The target is a tail assembly chaperone.

Target sequence: MADKITPTLTLAGLNKLDGAAEATPFMFGLANKVIKFPDPLGLSPEEGEALLVDLTGGKKATEIIRRWLSAEDAEIVVKRLTLRQLVLLIKAASQHYEASLGNAGEGHASTTA

Starting minibinder sequence: SFSDYFSRDQLRRVRDLFVRIRDLADAGASDRRIARYWVQVAEIINPSPGAPEIYMFVAENGIDAGIRELERELN

Predicted starting complex, target first:
């Protein structure tokens, strides 16, 4: 029997943690379609980080939607919604995923008081 | 399968709402008018853990396929 050091965490273990933390997808009905906003944390690290920076960095709403959605879905959303509606939609989708991240927003709000 | 999460009555109501949404969209009805029916879909399915299954099916396959799948399950 070989004396071995086992990994502190395996990919199988990581996948279990990931599944437990996974957000439900944000879904938006528009016309005769359902448009899925993917979870930013479900994207590749490069794509996910770019999206999260865009969401906090004052990017144009149209640029955010084109990064977040498929080209087909982004075109539909940009074509059919007003700018106000688009901003509100991005905000709702962003808040959905922030809530599922388990952010301690109440703790942050306490410290700013 | 949708029947794992929803009653036959719920599936029938969703099928009918999808038909109305499709027909209104094809007729060029305003997005605001169509949105009223998406609200009714949400009222039926969002309380169930099965809601993502229906939404994902329509997102991936389109509303016509959603109608056909619901009809298949209802017979």
């Amino acid at each position: 029997m070989a004396d071995k050091i086992t990994p502190t965490l395996t990919l199988a273990g990581l996948n279990k943690l990931d599944g437990a933390a996974e957000a439900t997808p944000f879904m938006f009905g528009l016309a005769n379609k359902v448009i899925k906003f993917p979870d930013p944390l479900g994207l590749s690290p490069e794509e996910g980080e770019a999206l999260l920076v865009d969401l906090t960095g004052g990017k144009k709403a149209t640029e955010i939607i084109r990064r977040w959605l498929s080209a087909e879905d982004a075109e539909i959303v940009v074509k059919r919604l007003t700018l106000r509606q688009l901003v509100l939609l991005i905000k709702a989708a962003s808040q959905h995923y922030e809530a599922s991240l388990g952010n301690a927003g109440e703790g942050h709000a306490s410290t700013t008081a | 399968s949708f029947s794992d999460y929803f009653s036959r009555d719920q599936l029938r109501r969703v099928r009918d709402l999808f038909v109305r949404i499709r027909d209104l969209a094809d007729a060029g009805a305003s997005d605001r008018r169509i949105a009223r029916y998406w609200v009714q879909v949400a009222e039926i399915i969002n309380p169930s853990p099965g809601a993502p299954e229906i939404y994902m099916f329509v997102a991936e396959n389109g509303i016509d396929a959603g109608i056909r799948e619901l009809e298949r399950e209802l017979n």

All structures and effects described here are computed by a model, not measured, and real binding may differ.

Round 1 makes the replacement A59R in the binder's third helix, where alanine rests against target V34. The variant is more likely to bind, by the model, and becomes the parent sequence, on which further replacements are made. R59 still touches V34, hydrogen-bonds to its backbone, lies along target K36 and forms a salt bridge with target D73. This longer reach probably outweighs binder M56 losing touch with K36.

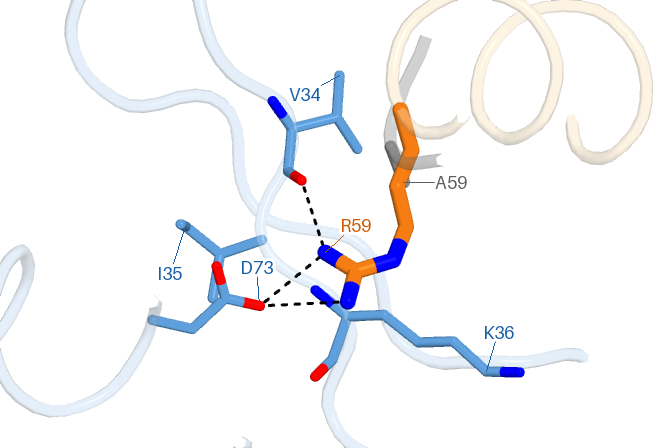
A59R, with the old side chain in gray, the new one in orange, and target V34, I35, K36 and D73 in blue. Only one of the repeated predictions is pictured each time, with dashes for its possible hydrogen bonds; some don't hold up in repeat predictions, and the text doesn't count them.

Round 2 tries I34A in the second helix, where isoleucine sits against target A31. The result is a large predicted loss. The model cannot place the variant reliably, perhaps because alanine is too short to fill the space beside such a small target residue.

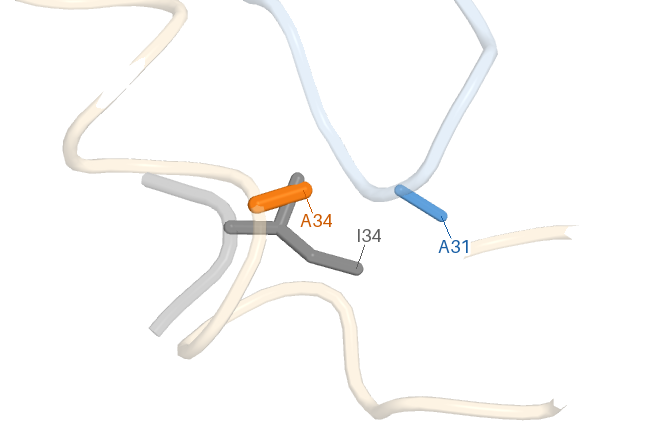
I34A overlaid on the parent's pose, beside target A31.

In round 3, W38L changes a second-helix tryptophan that covers target G29 and V34 and hydrogen-bonds to the backbone of target A31. By the model, binding becomes far less likely, and no dependable pose emerges. Leucine is hydrophobic but lacks both the broad ring and its NH donor, either of which may be needed here.

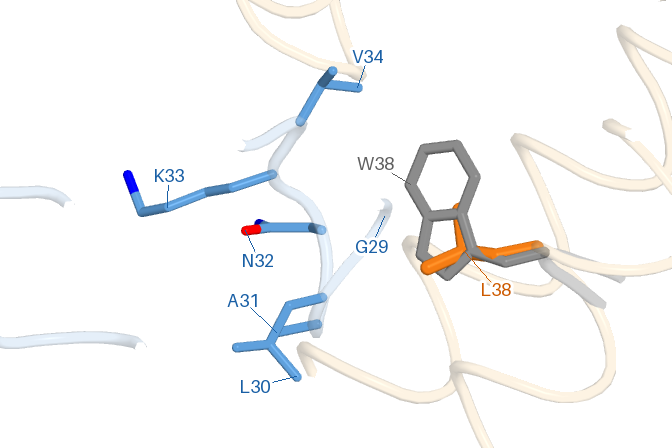
W38L overlaid on the parent's pose, along target G29 through V34.

Round 4 combines I21W/D31A/W38K. First-helix I21 touches target N32, second-helix D31 meets target L30 and pairs with target R80, and W38 contacts target G29, A31 and V34. A large predicted loss follows, with the binder's placement uncertain. Removing the tryptophan could be enough, given round 3, but the three effects cannot be separated.

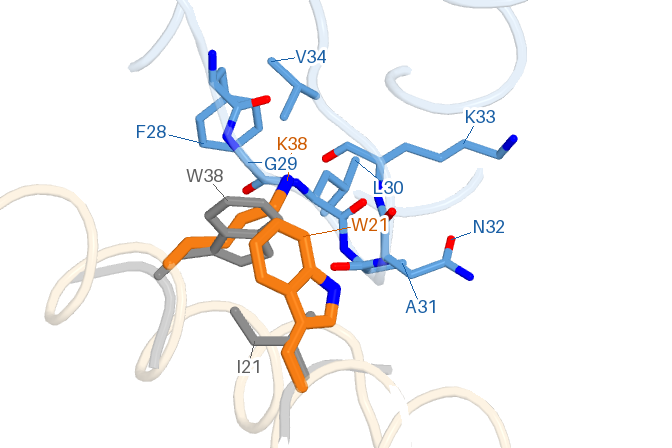
W38K and I21W overlaid on the parent's pose, along target F28 through V34.

Round 5 tests M56E in the third helix, where methionine leans on target M27. This is a predicted gain, and E56 joins R59 in the parent sequence. Glutamate keeps the M27 contact and also lies against target K36, forming a salt bridge. Its carbon stem apparently preserves the packing while its charged tip suits the lysine.

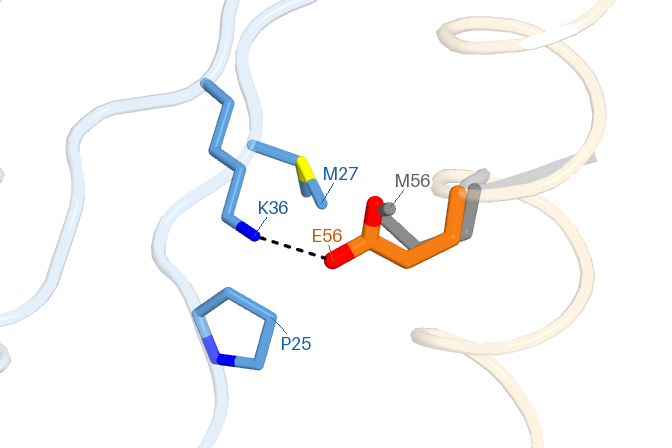
M56E with target P25, M27 and K36.

Round 6 applies E56W to that glutamate, which spans target M27 and K36. The model finds this variant much less likely to bind. Tryptophan only grazes M27, the K36 contacts disappear, and binder P52 comes away from target P25. Both the missing charge and an awkwardly fitting ring may contribute.

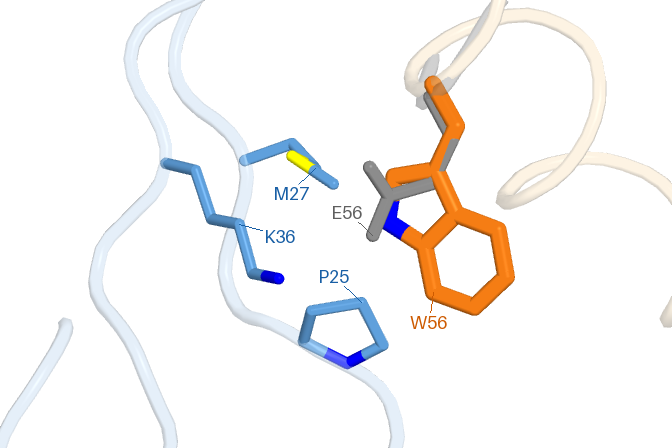
E56W with target P25, M27 and K36.

In round 7, R59Q replaces the arginine that touches target V34 and K36 and pairs with target D73. The predicted loss is large, and the model settles on no trustworthy arrangement. Glutamine cannot form the salt bridge, but that seems only a partial explanation, since the starting alanine holds a pose without it.

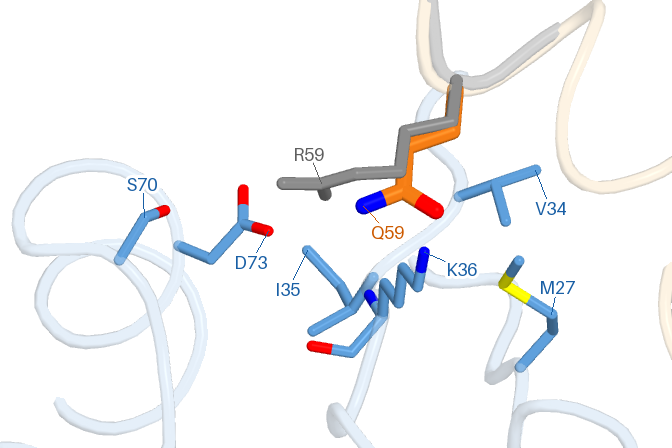
R59Q overlaid on the parent's pose, near target V34, K36 and D73.

Round 8 brings together I34F/W38N/E56F. On the target, I34 meets A31, W38 meets G29, A31 and V34, and E56 meets M27 and K36. Binding is far less likely, by the model. There is no reliable pose to inspect, though the result agrees with the earlier single replacements of W38 and E56. The effect of F34 itself remains unknown.

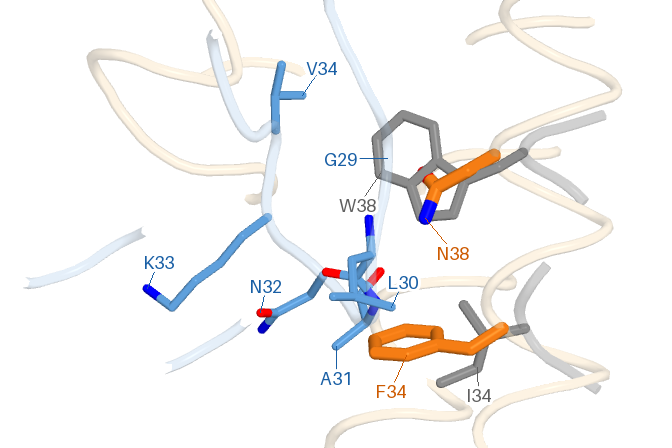
W38N and I34F overlaid on the parent's pose, along target G29 through V34.

Round 9 makes D26E in the first helix, where aspartate just brushes target N32. The prediction is essentially unchanged, so the parent sequence keeps D26. Glutamate finds no lasting target contact, which suggests that the length of this peripheral acid matters little.

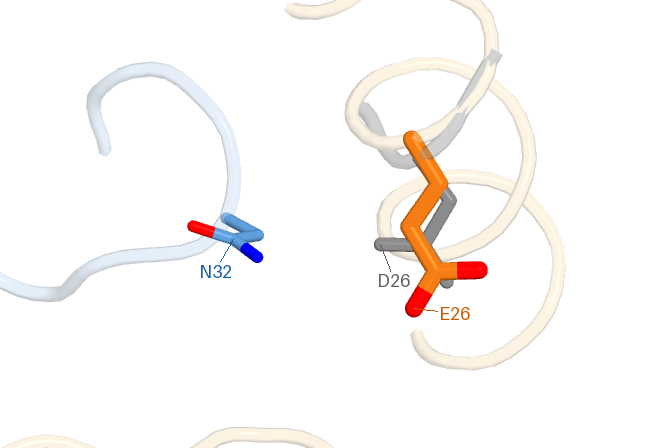
D26E near target N32.

Round 10 tries A35D/V39Q/R59A. Second-helix A35 and V39 have no consistent target partner, while R59 engages target V34, K36 and D73. The combination gives a predicted loss. D35 and Q39 stay off the target, and A59 reaches only V34. Binder W38 picks up target K33, but binder E56 no longer packs against K36. Shortening residue 59 is a plausible cause, although it is not isolated here.

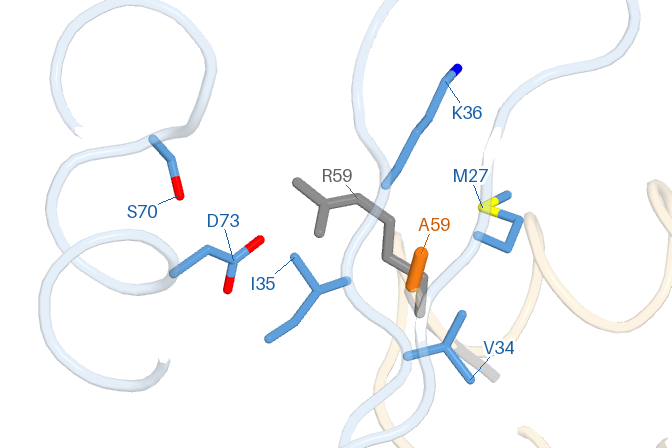
R59A with target V34, K36 and D73.

Round 11 tests R22N/F57H/R59F. Neither first-helix R22 nor third-helix F57 touches the target consistently, and R59 engages target V34, K36 and D73. The model rates the variant more likely to bind, and all three replacements enter the parent sequence. N22 hydrogen-bonds to target N32, F59 lies across target strand residues V34, I35 and K36, and binder W38 adds target K33. The ring's packing and the new hydrogen bond may together more than repay the lost salt bridge, but no single replacement can take the credit.

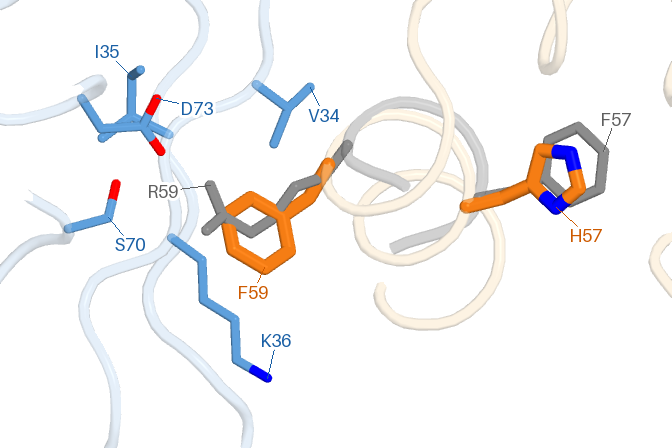
R59F and F57H with target V34, I35, K36 and D73.

In round 12, R20Q alters a first-helix arginine with no regular target contact. Predicted binding stays about level, and R20 is retained. Glutamine has no target partner either, consistent with a position outside the interface.

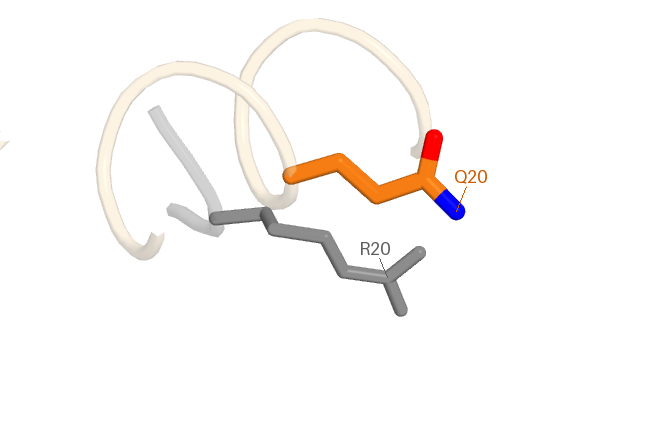
R20Q, with no target residue near enough to draw.

In round 13, R32D alters a second-helix arginine, also without regular target contact. A predicted gain results, and the parent sequence takes on D32. The aspartate does not engage the target, so contacts do not explain the gain. A shift in overall charge or helix stability is possible.

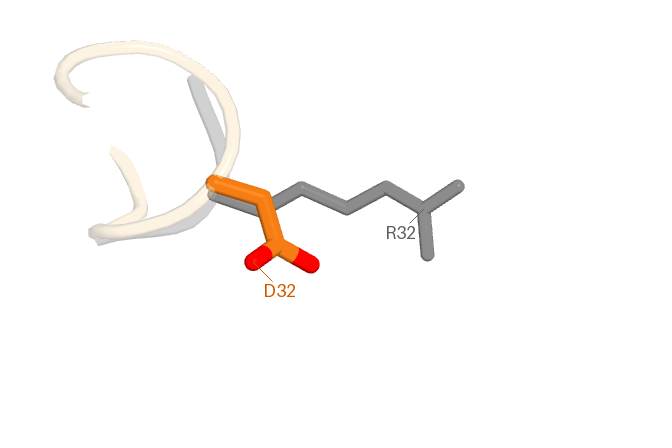
R32D, with no target residue near enough to draw.

Round 14 combines N22T/Y55F/F59Y. N22 hydrogen-bonds to target N32, third-helix Y55 rests on target M27 and V34, and F59 covers target V34, I35 and K36. This variant is less likely to bind, by the model. T22 loses the hydrogen bond, F55 keeps both partners, and Y59 misses I35. Elsewhere, binder I63 in the fourth helix leaves N32, while binder D31 gains packing against target R80. Thinner contact around N32 and I35 may account for the loss.

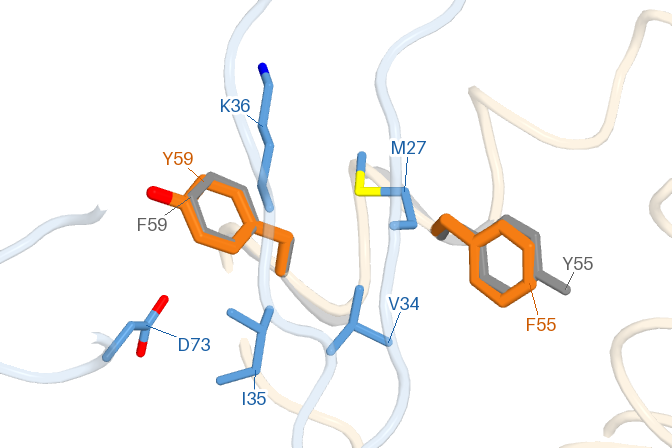
F59Y and Y55F with target M27, V34, I35 and K36.

Round 15 makes E56Y, at the glutamate that touches target M27 and pairs with target K36. The outcome is a large predicted loss. Tyrosine lies against target P25, M27 and K36 but forms no salt bridge, and binder F59 slips off target I35. Taken with round 6, this suggests that aromatic bulk is a poor substitute for the negative charge.

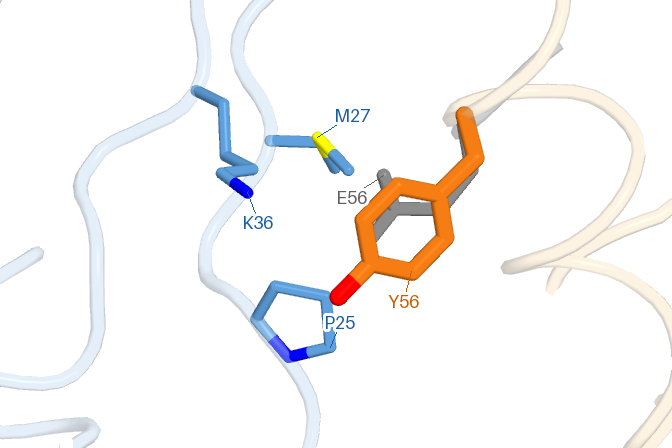
E56Y with target P25, M27 and K36.

Round 16 tries I21Q/E56I/F59L. On the target, I21 touches N32, E56 spans M27 and K36, and F59 covers V34 through K36. The model makes binding much less likely and offers no firm placement. Losing the salt bridge, the ring and a hydrophobic contact together probably removes too much support, though their shares are unknown.

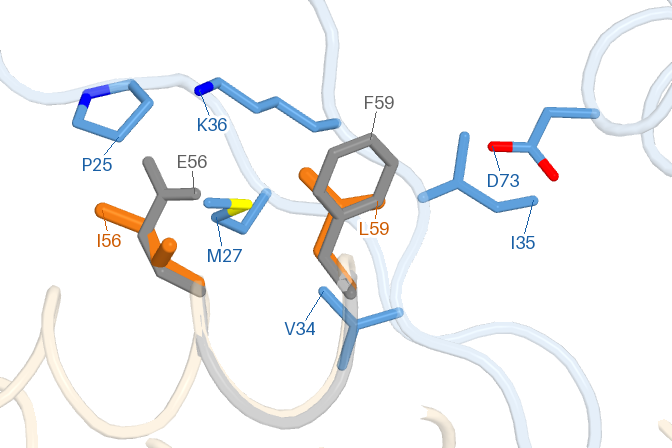
F59L and E56I overlaid on the parent's pose, near target M27, V34, I35 and K36.

The best design is the parent sequence from round 13. It carries R22N/R32D/M56E/F57H/A59F relative to the start, a large predicted gain overall, and the model is confident in its interface.

Final sequence: SFSDYFSRDQLRRVRDLFVRINDLADAGASDDRIARYWVQVAEIINPSPGAPEIYEHVFENGIDAGIRELERELN

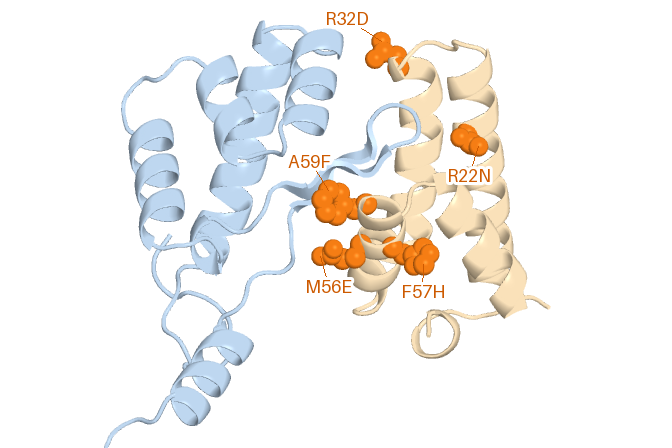
The whole final complex, with the target in pale blue, the binder in pale orange, and side chains that differ from the start as orange spheres.

The predictions favor a binder that covers the target's strands and connecting loop from M27 to K36 with largely hydrophobic side chains. Binder I34 supplies bulk against target A31, and W38 offers a broad ring with a hydrogen-bond donor for that residue's backbone. Binder Y55, V58 and F59 gather around target V34. At position 59, arginine reaching target D73 also serves, while phenylalanine is favored in the company of N22 and H57. Target N32 is surrounded by binder I21, A25 and I63, with a hydrogen bond from N22.

The favored design also sets acids opposite the target's basic residues: E56 against K36 and, though never tested alone, D31 against R80. Away from direct contact, aspartate is preferred to arginine at binder position 32. The predictions argue against trimming binder I34 to alanine, giving up W38, placing an aromatic ring at 56, or putting glutamine at 59.